Q: The target is diaminopimelate epimerase from bacteria: MHFTKWHGLGNDFVIINSKTEPISDYRQQALAVCDRNFGIGADGLVVILPSDIADFKMRIFNSDGSEADMCGNATRCVARYLYETGLTDKTTITLDTLAGIITPELIFDQNTLATVKVDMGEPKLTRGETPMTGNAVEKTINAAIEVGGQTYRVTALSMGNPHCVIFVDDVAAVDLAAIGPKIETHALFPRKTNVEFIQVVDRQTLRMRVWERGAGITKACGTGASAALVAAVLNGHTDRQATVKLDGGDLFIHWADNNHIYKSGPAVEVFRGEYLL

The starting binder is: MILEVRSEGGYKYSLIKDVVKAEAIFTDEEDRLELTTSRGSRLILELTRENVESVLRQFEEQQ

A: All structures and binding effects here are inferred by computation rather than observed.

Q: Binder Tyr13 hydrogen-bonds to target Lys5 and Asp12 and rests on Val270 and Phe271. Binder Asp18 and Leu43 contact the target's Asn37/Phe38 and Phe3/Tyr275, respectively. Assess whether Y13L, D18Q and L43R together damage binding.

A: They do; predicted binding suffers badly, and no reliable pose emerges. Losing tyrosine's hydrogen bonds or putting charge among aromatic rings could be responsible, but the effects can't be separated.

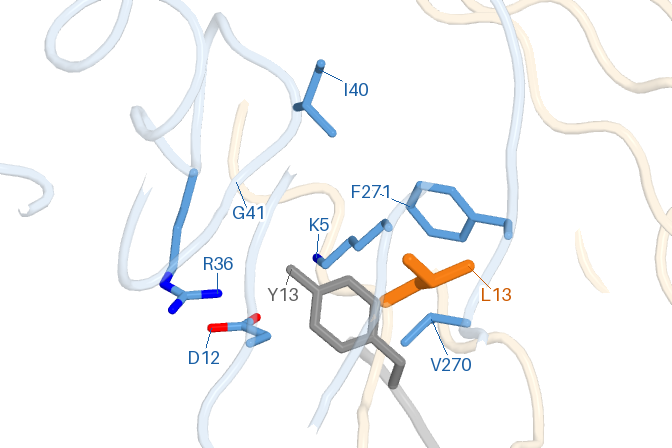
Y13L overlaid on the earlier pose near target Lys5, Asp12 and Phe271, with the old side chain gray, the new one orange and target residues blue. The close-ups each come from a single predicted structure, whose polar contacts are dashed; some don't hold up in repeat predictions, and the text doesn't count them.

Q: Binder Leu15 lies against target Phe271. Categorise L15D: affinity-enhancing, affinity-reducing or affinity-neutral.

A: Strongly affinity-reducing in the prediction, with no dependable pose. Burying a carboxylate against a nonpolar ring probably costs too much lost hydration.

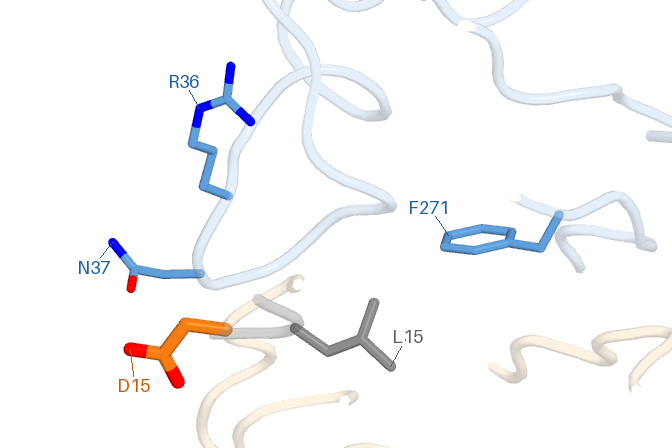
L15D beside target Arg36, Asn37 and Phe271.

Q: Binder Thr37 sits on target Phe38. Would T37M outcompete the running best?

A: Yes, it is predicted to, and it becomes the running best. Met37 only grazes target Asn37, Phe38 and Tyr275. A flexible nonpolar chain may suit these rings, though such light contacts don't explain the gain.

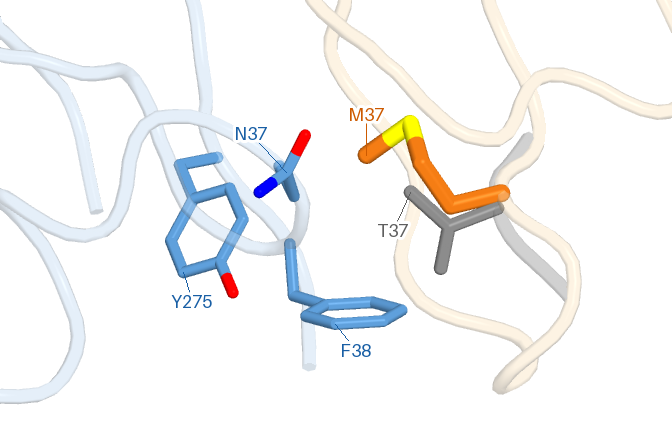
T37M with target Asn37, Phe38 and Tyr275.

Q: Binder Arg42 packs against target Leu276, and their backbones hydrogen-bond. Does R42E compromise recognition?

A: Yes, predicted recognition is severely compromised, leaving no credible pose. Glutamate could make the same backbone bond, so the side chain seems to matter, perhaps through its charge or its long reach across the leucine.

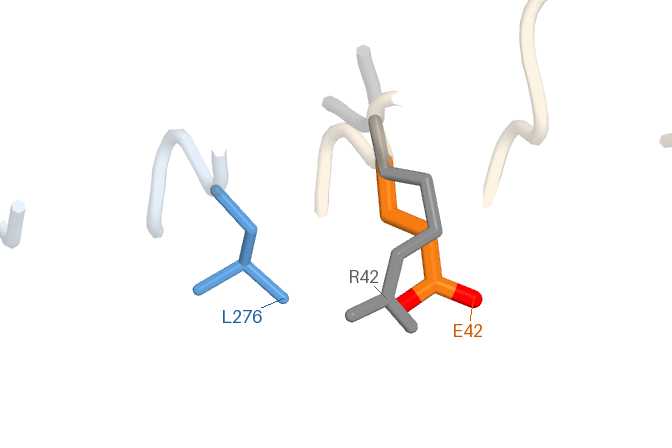
R42E next to target Leu276.

Q: Binder Leu15 covers target Phe271, Arg42 pairs with target Leu276, and Glu46 with target Arg272. What's the verdict on L15R, R42T and E46D?

A: Very unfavourable, with much weaker predicted binding and no trustworthy pose. Charge beside the ring and shorter side chains along the paired strand are all possible causes.

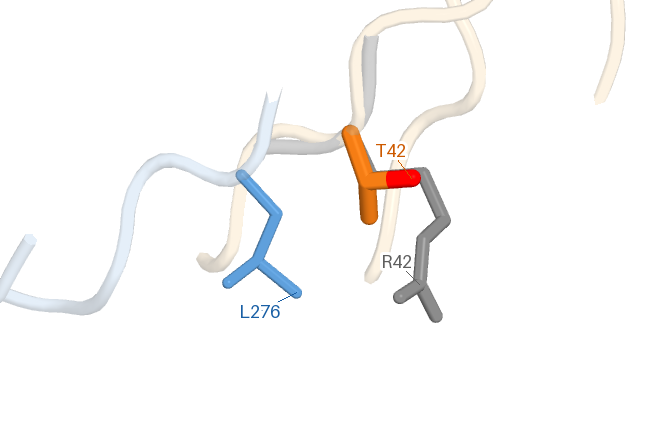
R42T overlaid on the earlier pose beside target Leu276.

Q: Binder Ser7 touches target Val270, Ile16 brushes target Arg36 and Asn37, and Lys17 hydrogen-bonds to the target backbone at Arg36, Gly39 and Ile40. Rate S7A, I16S and K17G together.

A: Neutral, most likely, by prediction, so the running best stays. Ala7 still touches target Val270, while Ser16 and Gly17 skim the target loop. Lysine's bonds disappear, as does binder Ser41's bond to target Phe38, so these may be dispensable or offset by the other mutations.

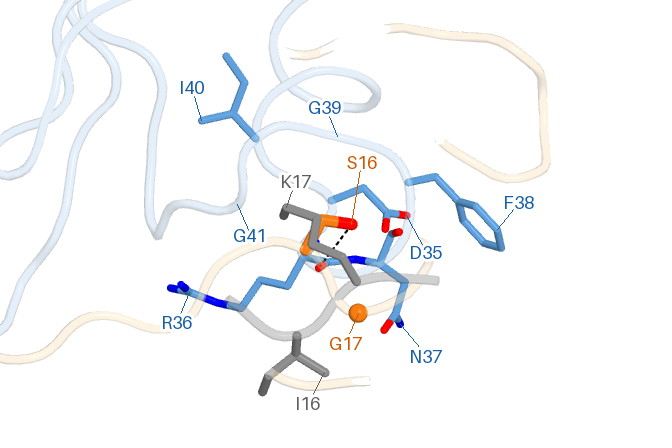
K17G and I16S along the target loop from Asp35 to Gly41.

Q: With binder Lys17 making those same bonds, assess whether K17R alone damages binding.

A: It does; predicted binding suffers. Arg17 rests on target Asn37 without the bonds, and binder Ser41 loses its bond to target Phe38 while reaching Leu277. The glycine variant tolerated similar losses, so arginine's bulk may be the difficulty.

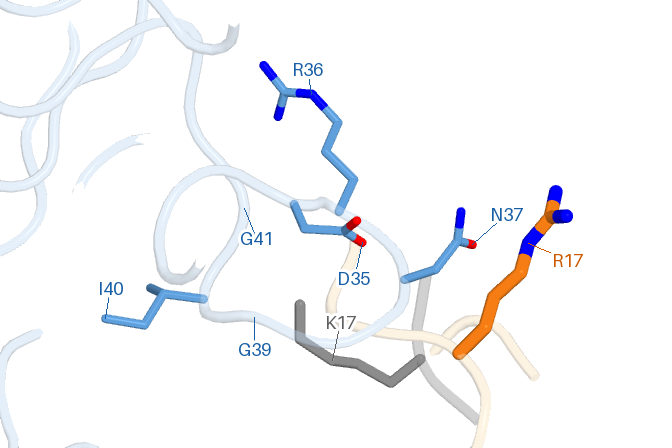
K17R near target Arg36, Asn37, Gly39 and Ile40.

Q: Binder Ser7 meets target Val270, and Tyr11 meets target His7. Binder Tyr13 now bonds to target Lys5 and Arg36 and covers Val270 and Phe271. Categorise S7L, Y11K and Y13L by their effect on affinity.

A: Affinity-reducing, as modelled. Leu7 hardly reaches target Val270, Lys11 finds no stable partner, and Leu13 keeps only target Phe271. Both Y13L variants lose, which suggests the tyrosine is useful, though neither isolates it.

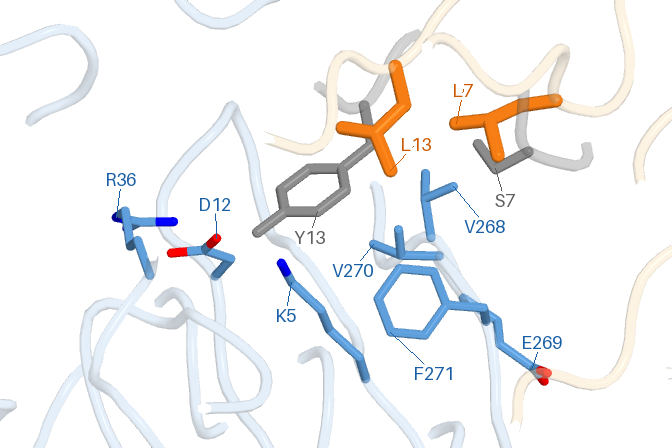
Y13L and S7L near target Lys5, Val270 and Phe271.

Q: Binder Ile16 only brushes target Arg36 and Asn37. Would I16P outcompete the running best?

A: Yes, plausibly: predicted binding improves, and it is carried forward. Pro16 settles on target Ile40, and binder Lys17 gains a backbone-to-backbone bond with target Arg36, although it gives up other bonds and binder Ser7 leaves target Val270. Proline's rigid ring probably holds the loop in a fitting shape.

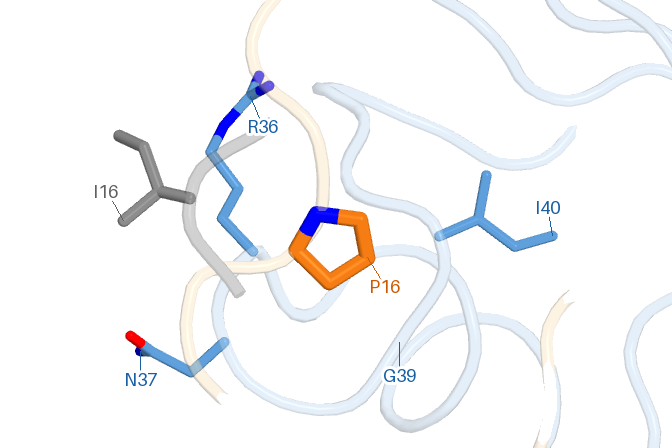
I16P with target Arg36, Asn37, Gly39 and Ile40.

Q: Binder Ser7 now lacks a steady contact, Asp18 engages target Asn37 and Phe38, and Leu45 touches target Phe271. Do S7D, D18R and L45F compromise recognition?

A: Yes, predicted recognition is compromised. Asp7 stays unengaged and Arg18 keeps the old contacts. Phe45 adds target Phe3, but binder Leu43 loses it, so the larger ring may crowd its neighbour. The other mutations could also contribute.

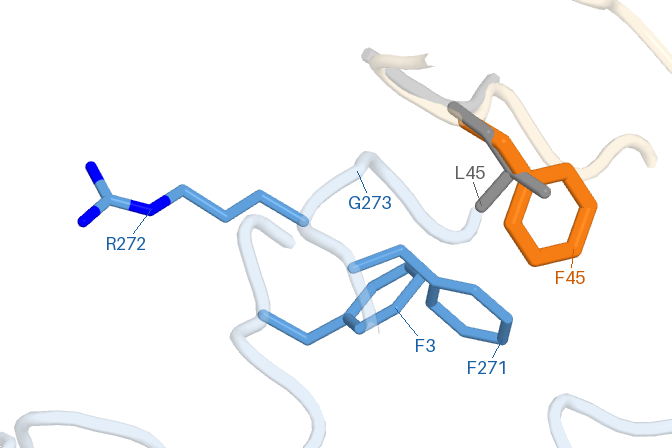
L45F beside target Phe3 and Phe271.

Q: Binder Leu45 packs against target Phe271. What's the verdict on L45H?

A: Very unfavourable: predicted binding falls steeply, and no convincing pose remains. The site seems to prefer an aliphatic side chain to a ring, and histidine also brings polar nitrogens to a greasy surface.

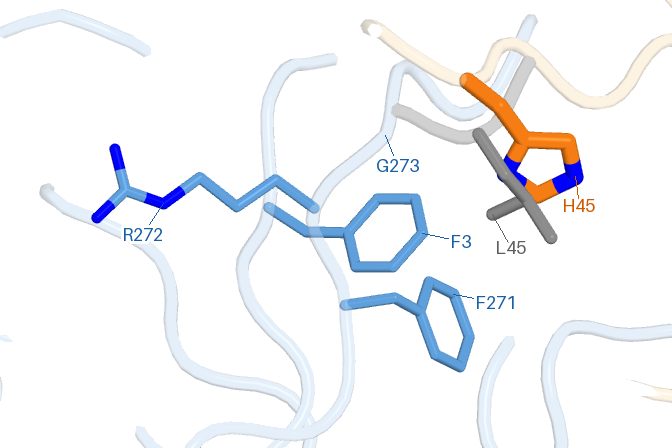
L45H among target Phe3, Phe271, Arg272 and Gly273.

Q: Binder Tyr11 now has no lasting contact, Asp18 engages target Asn37 and Phe38, and Leu43 touches target Phe3, Ile40 and Tyr275. Rate Y11E, D18A and L43I together.

A: Beneficial, most likely, by prediction, and all three join the running best. Glu11 hydrogen-bonds to target His7, as binder Tyr13 stops doing so. Ala18 keeps the backbone bond and packing, suggesting aspartate's charge is unnecessary. Ile43 touches only target Tyr275, while binder Ile44 gains target Leu276. The new bond or isoleucine's preference for strands may help, but no single mutation can be credited.

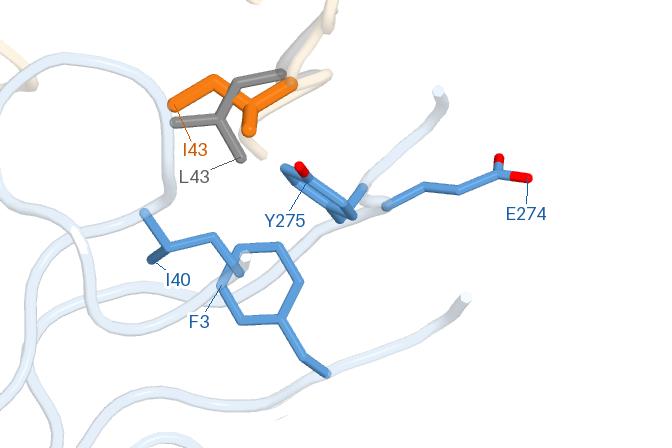
L43I with target Phe3, Ile40, Glu274 and Tyr275.

Q: Binder Pro16 rests on target Gly39 and Ile40. Binder Ser41 bonds to the backbone of target Phe38 and touches Tyr275, and binder Arg42 pairs with target Leu276. Assess whether P16N, S41W and R42Y damage binding.

A: They do; predicted binding suffers greatly, and the pose shifts. Asn16 just grazes target Arg36, Trp41 lies on target Ile40 and Tyr275, and Tyr42 pairs with target Glu274 instead. The bulky rings may push the strand out of register, and losing proline could add to the harm.

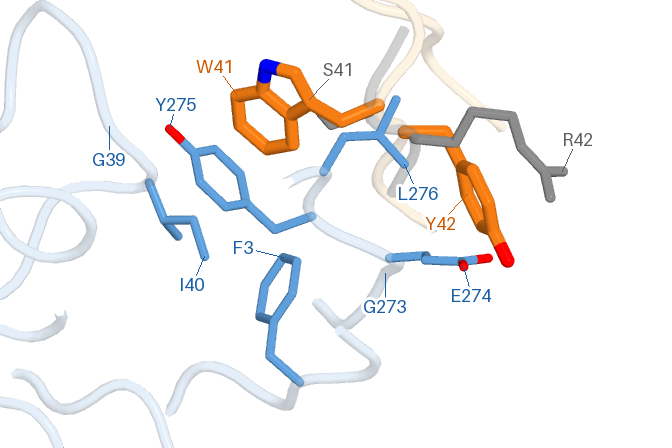
S41W and R42Y near target Ile40, Glu274 and Tyr275, with the old binder overlaid on the new pose.

Q: Binder Pro16 and Ser41 have those same contacts, and Met37 now rests on target Phe38. Categorise P16Q, M37K and S41L by their effect on affinity.

A: Strongly affinity-reducing, as computed. Gln16 and Lys37 bond to the backbones of target Ile40 and Gly39, respectively, and Leu41 touches target Gly39, Tyr275 and Leu277. However, serine's bond is gone, and binder Glu11 and Tyr13 leave target His7. The new contacts apparently can't make up for a disturbed fit.

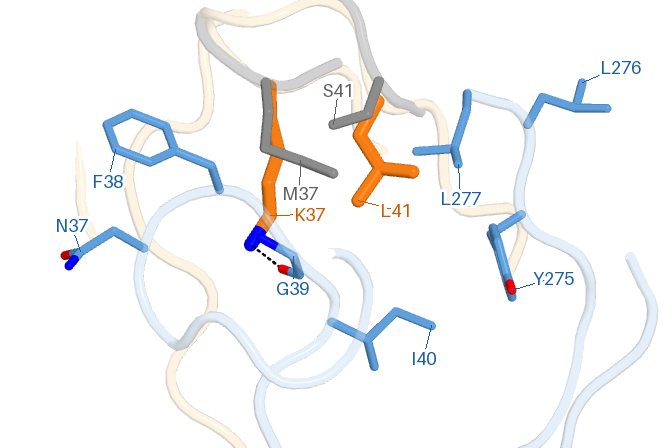
S41L and M37K near target Phe38, Gly39, Tyr275 and Leu277.

Q: Binder Pro16 sits on target Gly39 and Ile40. Would P16I outcompete the running best?

A: No, it is predicted to lose by a wide margin. Ile16 merely skims target Arg36 and Asn37, and binder Lys17 trades its backbone pairing with target Arg36 for side-chain bonds to the loop. This isolated reversal supports the idea that proline shapes the contact.

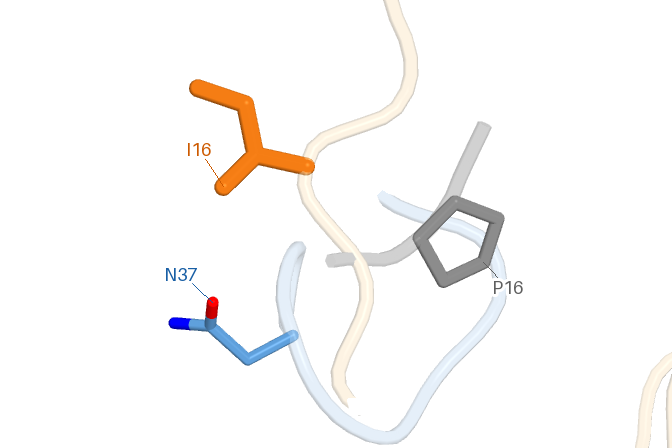
P16I near target Asn37, with the old binder overlaid on the new pose.

Q: Which design is best overall?

A: The one carrying Y11E, I16P, D18A, T37M and L43I, which has a confidently modelled interface and far better predicted binding than the start: MILEVRSEGGEKYSLPKAVVKAEAIFTDEEDRLELTMSRGSRIILELTRENVESVLRQFEEQQ

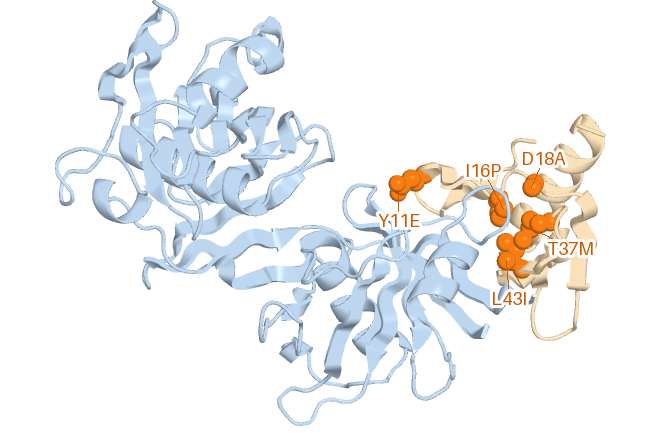
The final complex, with the target pale blue, the binder pale orange and the mutated side chains as orange spheres.

Q: What does this target want from a binder?

A: The predictions favor a strand whose Arg42, Ile44 and Glu46 pair through their backbones with target Leu276, Glu274 and Arg272. Binder Leu15 and Leu45 supply aliphatic cover for target Phe271. Against the target's Arg36 to Ile40 loop, they favor rigid Pro16, backbone bonds from Lys17 and Ala18, and nonpolar Met37.

With weaker evidence, from grouped mutations, they favor binder Glu11 and Tyr13 beside target His7, and Ile43 and a small, hydrogen-bonding Ser41 beside target Tyr275. They argue against charged or polar side chains on target Phe271, replacing binder Pro16 or Arg42, arginine at binder position 17 and, tentatively, extra bulk at 41 or 45.